Student: The target is a BrnT family toxin from Alphaproteobacteria, possibly just one domain: MDIEFDPAKDVANVAKHGLSLADAAEFDLSTAVVLVDDRFDYRETRYRAFGLVGGEARCLVFAVRGATIRAISYRRAHRKEIRRHGL

The starting antibody Fv, numbered sequentially along each chain, is: VH: QVQLVQSGAEVRKPGASVTVSCKTSGYTFTDYYIVWVRQAPGQGLEWMGVINPDDGKTYFAQKFKGRVTLTRDTSTSTVFMELSSLRSDDTAIYYCARTQIPSGSIYQLTPFDFWGQGTLVTVSS VL: DIVMTQSPLSLPVTPGEAASISCRSSQSVQDSSGAYQLDWYLQKPGQSPQLLIYLNFLRHTGVPHRFSGSGSGTEFTLKISRVEAEDVGVYYCMQGLSPPTFGQGTKVEIK

Here is the predicted structure of the unmutated complex.
């Protein structure tokens, strides 16, 4: 899966969440539940994916352009988010 | 497990109305839109309309405006589709399907990730 | 409304062969973000449609990797790298801009 990210956002993501956006390349979307991210009025459509990486629940926020996934945020998933979507 | 379970097959005469129900389970009912798609015998798929189960707002394909009503009952997690003034060419299998609620917009009504089993509606004289 | 045109409409295959289905849109199906709002569905005999591919190239949960979607502009392709007996049915592309519209379907069957 082709993943790109803004290096400045990667630095911020590591500082905030302790995970690199580059690590999102290990996230298999075909095993995840993917939702439109409607939490904010983004100027582009964003998606949230909830799934497991190495048995740990993760949440990836991404956008799509053409055939490229742009990773925006990558964090551990919260329990309430896991339960809300049937995980 | 996400499930959409539809009511059973119906037979009607032209001019009558029919209601098909779609009961959902395995997820939060108000977090996803429900769309309706039909398939005439031996034909392809035709999108009919959509309901937001949270507020009850609806949007319909132009072909069906005035004949289709979508409602929901949040206490039973069920959507209802009523088609009125039935004609013989309304004979079809009617499907409900779940789609994600986009950011306040009906413009992005994809994908349809879970589907009901379909309900055959036969309109004959 | 955006018209979706599939080819071929009938596709007999031998198990183990690759299969390719084309879908063309009458106008752009890109949203304002540049994503293609294009899905592929499979309807197996006697069953409801099931989602295979969304956003042109993303596989839905549980869909085998032998299914892949690609394309750009107004032309899109679903490929099955090695057709299995369970892959028979009718394949539909759909554009997800409002109002959603389906292609006319491609029937894949074992010859």

Where do they meet?

Tutor: Mostly on the target's strands, around V34 to V36 and F62 to I69, and on the neighbouring helix and loops. Light CDR-L1 and CDR-L2 supply much of the contact, along with heavy CDR-H3. All structures and outcomes here are computed, not measured. Each design is compared with the template, the best one so far.

Student: What does heavy Y33K do? The tyrosine, in CDR-H1, has no steady target contact.

Tutor: Predicted binding is about the same, so the template stays. The lysine makes no steady contact either. Light S33 loses its hydrogen bond to the target T45 backbone and light Y54 its packing on target V34, apparently at little cost.

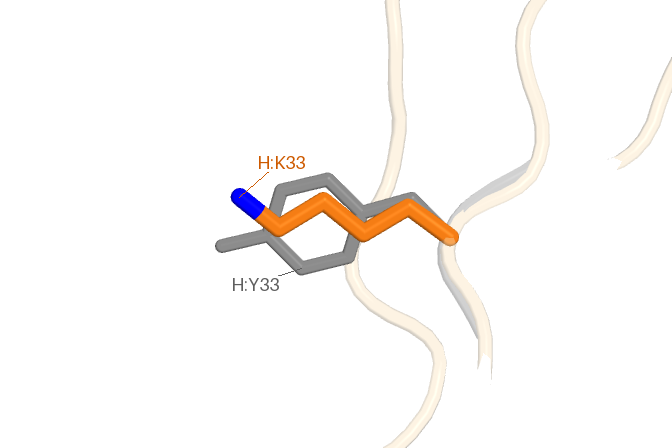
Heavy Y33K, with the old binder overlaid on the new pose; close-ups show old side chains gray, new ones orange and nearby target residues, if any, blue. Only one of the repeated predictions is pictured each time, with dashes for its possible hydrogen bonds; the text goes by what most predictions agree on, which may be fewer bonds.

Student: And heavy T28F/light H60T? T28, in CDR-H1, has no steady contact, and H60, in CDR-L2, grazes target S30.

Tutor: That design is a poorer predicted binder. Its placement on the target is uncertain, and either replacement could be responsible.

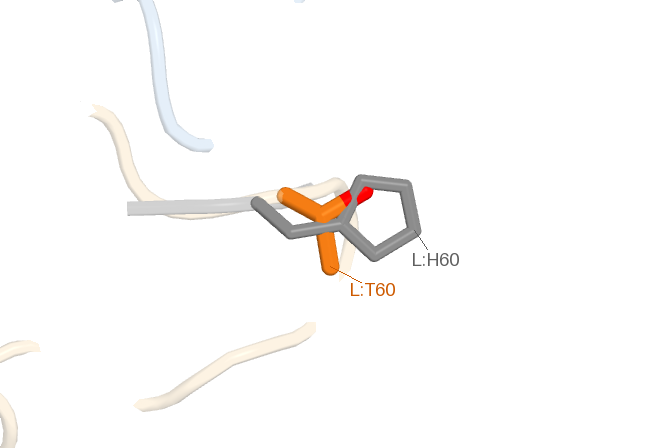
Light H60T, with no target residue close enough to draw.

Student: What about light H60L alone, putting leucine beside target S30?

Tutor: It is predicted to bind far worse, with no reliable pose. The histidine's faint contact doesn't explain that. Since both designs lacking it suffer, it may help shape its loop.

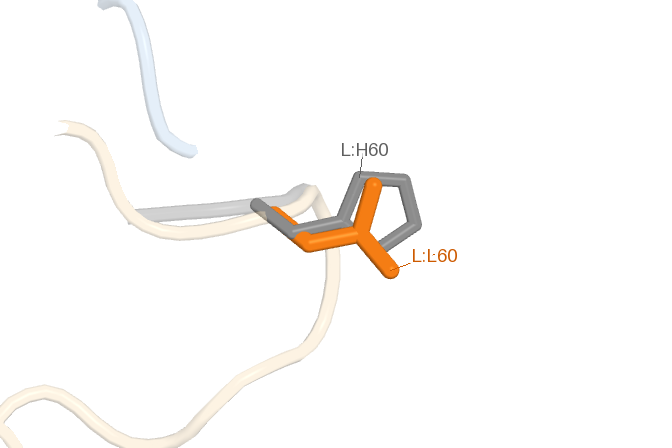
Light H60L, with no target residue in range.

Student: Light Y36, in CDR-L1, rests on target G66. How does Y36F fare?

Tutor: The predicted effect is neutral, and it isn't kept. Phenylalanine rests on G66 too, suggesting that the ring makes the contact and the hydroxyl is dispensable.

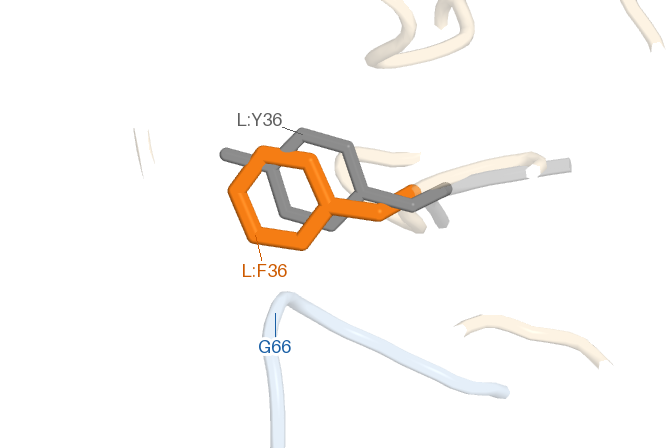
Light Y36F beside target G66.

Student: Take light L58I/R59Q, in CDR-L2. L58 packs against target L29, F62 and I69, while R59 brushes L29 and S30.

Tutor: Predicted binding hardly moves, and the template stands. Isoleucine keeps L29 and F62 but misses I69, and glutamine brushes the same residues as arginine. The hydrophobic patch seems to accept a similar side chain, and the charge at light 59 looks unnecessary.

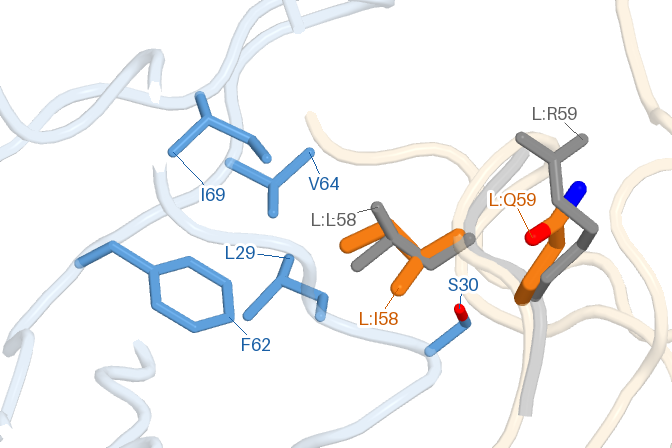
Light L58I/R59Q with target L29, S30, F62, V64 and I69.

Student: Its neighbour, light F57, lies against target V64, A67 and I69. What happens with F57T?

Tutor: The predicted effect is strongly negative, and no dependable pose emerges. Threonine is probably too small and polar to cover three nonpolar side chains as the ring does.

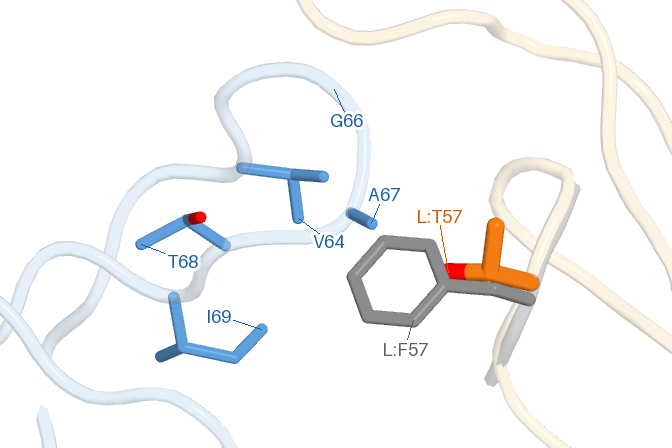
Light F57T with target V64 and G66 through I69.

Student: How about light A35P/L55D? A35, in CDR-L1, touches target V64, and L55, in CDR-L2, touches Y47 and V64.

Tutor: It is predicted to bind much more weakly, with an uncertain pose. Aspartate would bring charge onto a hydrophobic surface, and proline could distort CDR-L1, but their effects can't be separated.

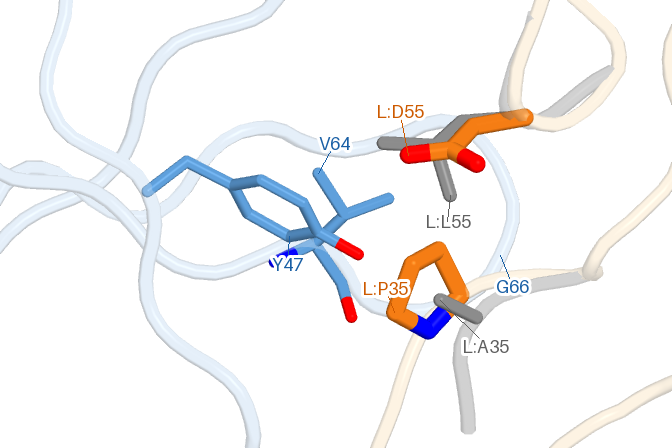
Light A35P/L55D overlaid on the earlier pose, with target Y47, V64 and G66.

Student: Light G34, in CDR-L1, makes a backbone-to-backbone hydrogen bond with target G66. What does G34Y do?

Tutor: It gives a far poorer predicted binder, with no convincing placement. Glycine permits close approach and unusual backbone angles, and a bulky tyrosine plausibly interferes with either.

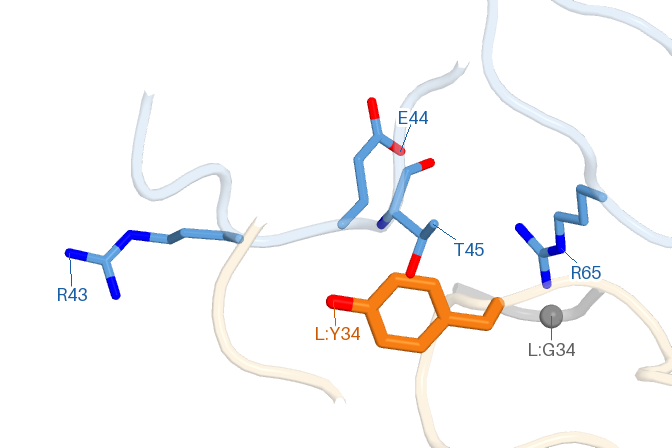
Light G34Y overlaid on the earlier pose, with target R43, E44, T45 and R65.

Student: And light S33R next door? The serine packs on target E44 and hydrogen-bonds to the T45 backbone.

Tutor: Predicted binding is far worse, and the pose is unresolved. Arginine might seem suited to E44, but may be too long to fit. Crowding is likelier than the missing hydrogen bond, which heavy Y33K loses harmlessly.

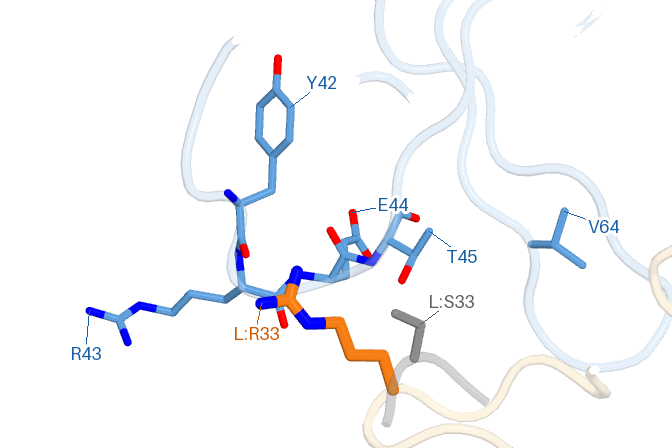
Light S33R overlaid on the earlier pose, with target Y42 through T45 and V64.

Student: Consider heavy Q100I/light L55W. Q100, in CDR-H3, hydrogen-bonds to the backbone of target V34 and V36 and packs on L35 and V36. L55 contacts target Y47 and V64.

Tutor: This design is predicted to bind much more weakly and has no trustworthy pose. Isoleucine's side chain cannot form those hydrogen bonds, and tryptophan may overfill the leucine's space. Either or both could be the cause.

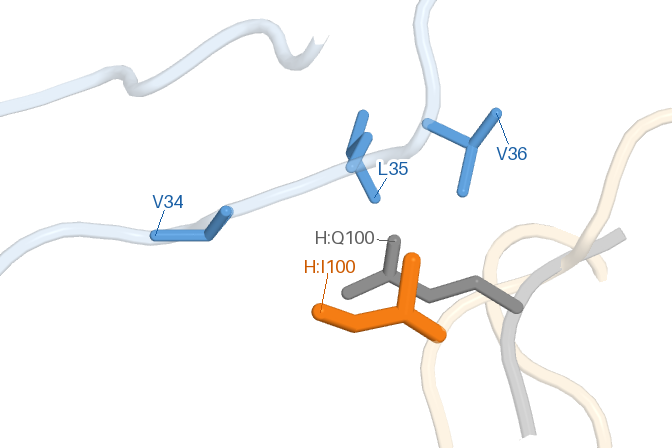
Heavy Q100I with target V34, L35 and V36.

Student: Heavy P102, also in CDR-H3, only skims target V36 and D38. What about P102H?

Tutor: It is predicted to bind better and becomes the template. Histidine packs on V36, although light L55 loses contact with target V64. The larger ring probably reaches surface that proline cannot, and the loop may gain some freedom.

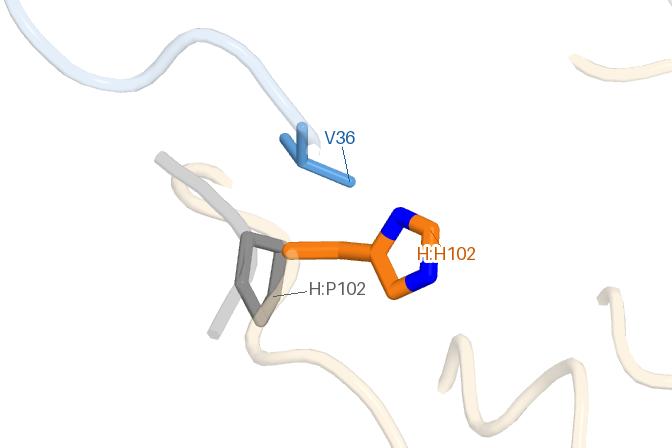
Heavy P102H beside target V36.

Student: What does the adjacent heavy I101K do? The isoleucine just grazes target V36.

Tutor: Predicted binding is essentially unchanged, so isoleucine stays. Lysine also just grazes V36, suggesting that this side chain contributes little to the interface.

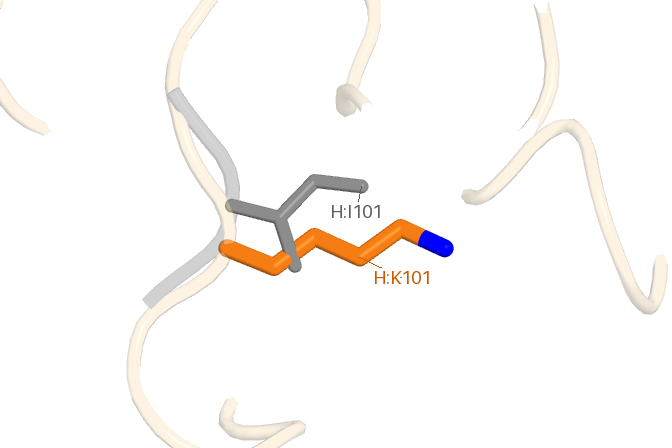
Heavy I101K, with no target residue near enough to show.

Student: And light N56L? The asparagine, in CDR-L2, has no steady target contact.

Tutor: The predicted effect is positive, and this is the new template. Leucine packs on target A67, while light F57 picks up target T68 and light L58 settles against I69. A nonpolar side chain seems to extend the hydrophobic contact and seat the loop more snugly.

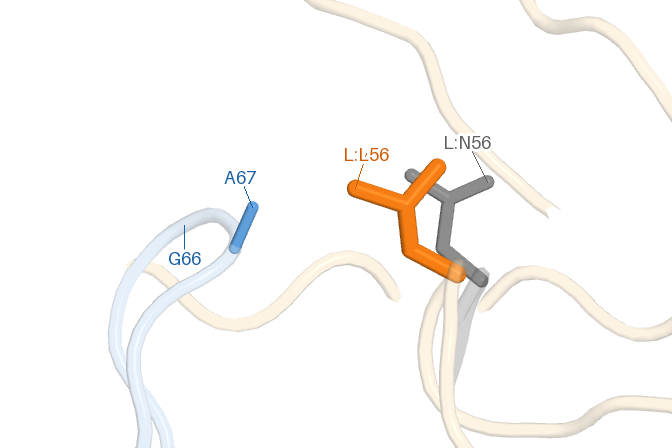
Light N56L with target G66 and A67.

Student: How does light Q37L/G96S fare? Neither Q37, in CDR-L1, nor G96, in CDR-L3, touches the target steadily.

Tutor: It is a better predicted binder, and both replacements join the template. Neither new residue makes steady contact, but heavy H102 now packs on target T45, hydrogen-bonds to it through backbone, and hydrogen-bonds to Y47. Heavy Q100 loses its bond to target V34, and light L58 its contact with L29. The pair may reposition CDR-H3 indirectly, though neither can be credited alone.

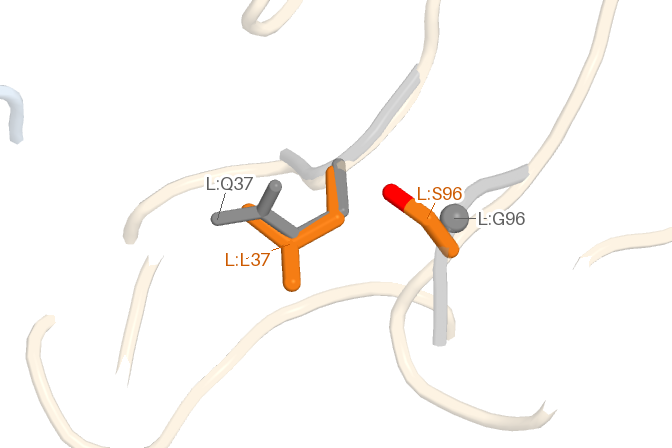
Light Q37L/G96S, with no target residue close enough to draw.

Student: Heavy Y32, in CDR-H1, lightly touches target L35 in this template. What about Y32R?

Tutor: It is predicted to bind worse and is dropped. Arginine touches L35 just as lightly, so the contacts offer little explanation. A charge may suit that leucine less than a ring does.

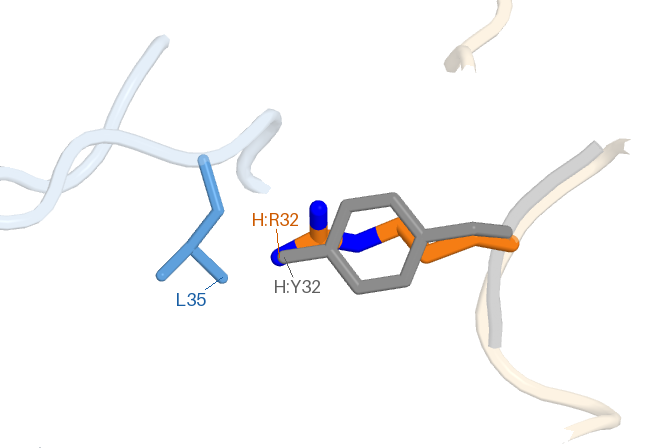
Heavy Y32R beside target L35.

Student: And light Y54N? That framework tyrosine now only brushes target V34.

Tutor: The predicted effect is strongly negative. Asparagine makes no steady contact, but losing so faint a touch hardly accounts for this. The ring may support the neighbouring binding loops.

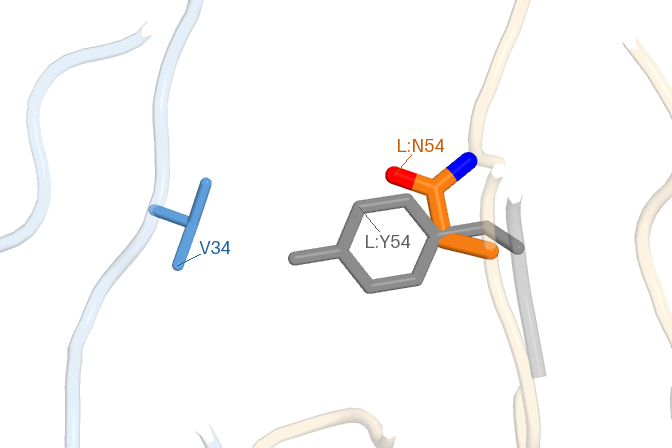
Light Y54N beside target V34.

Student: Which design comes out best overall?

Tutor: The one carrying heavy P102H and light Q37L/N56L/G96S. It is predicted to bind far better than the start, with moderate confidence in the modelled interface. Its sequence is: VH: QVQLVQSGAEVRKPGASVTVSCKTSGYTFTDYYIVWVRQAPGQGLEWMGVINPDDGKTYFAQKFKGRVTLTRDTSTSTVFMELSSLRSDDTAIYYCARTQIHSGSIYQLTPFDFWGQGTLVTVSS VL: DIVMTQSPLSLPVTPGEAASISCRSSQSVQDSSGAYLLDWYLQKPGQSPQLLIYLLFLRHTGVPHRFSGSGSGTEFTLKISRVEAEDVGVYYCMQSLSPPTFGQGTKVEIK

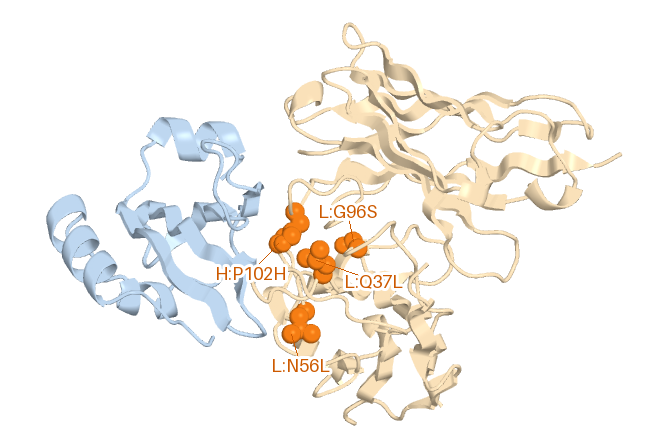
The final complex, with the target pale blue, the binder pale orange and side chains that differ from the start as orange spheres.

Student: So what does this target want from a binder?

Tutor: The predictions favor hydrophobic cover from CDR-L2 over target F62, V64, A67 and I69: leucine at light 56, a large ring at 57, and leucine or isoleucine at 58. Light L55 rests on target Y47. In CDR-L1, they favor small residues at light 33 and 34, with glycine's backbone bonding to target G66, and a ring at 36.

From CDR-H3, they favor heavy H102, which packs and hydrogen-bonds at target T45 and Y47, ideally with light L37 and S96 present together. Heavy Q100 holds the target V36 backbone, though its role isn't tested alone. Light T61, G62 and H65 add hydrogen bonds to target A32, S30 and D28, respectively.

The predictions argue against bulk at light 33 or 34, a small polar residue at light 57, and the pairs light A35P/L55D and heavy Q100I/light L55W. They also favor keeping light Y54, light H60 and heavy Y32, even though these scarcely touch the target.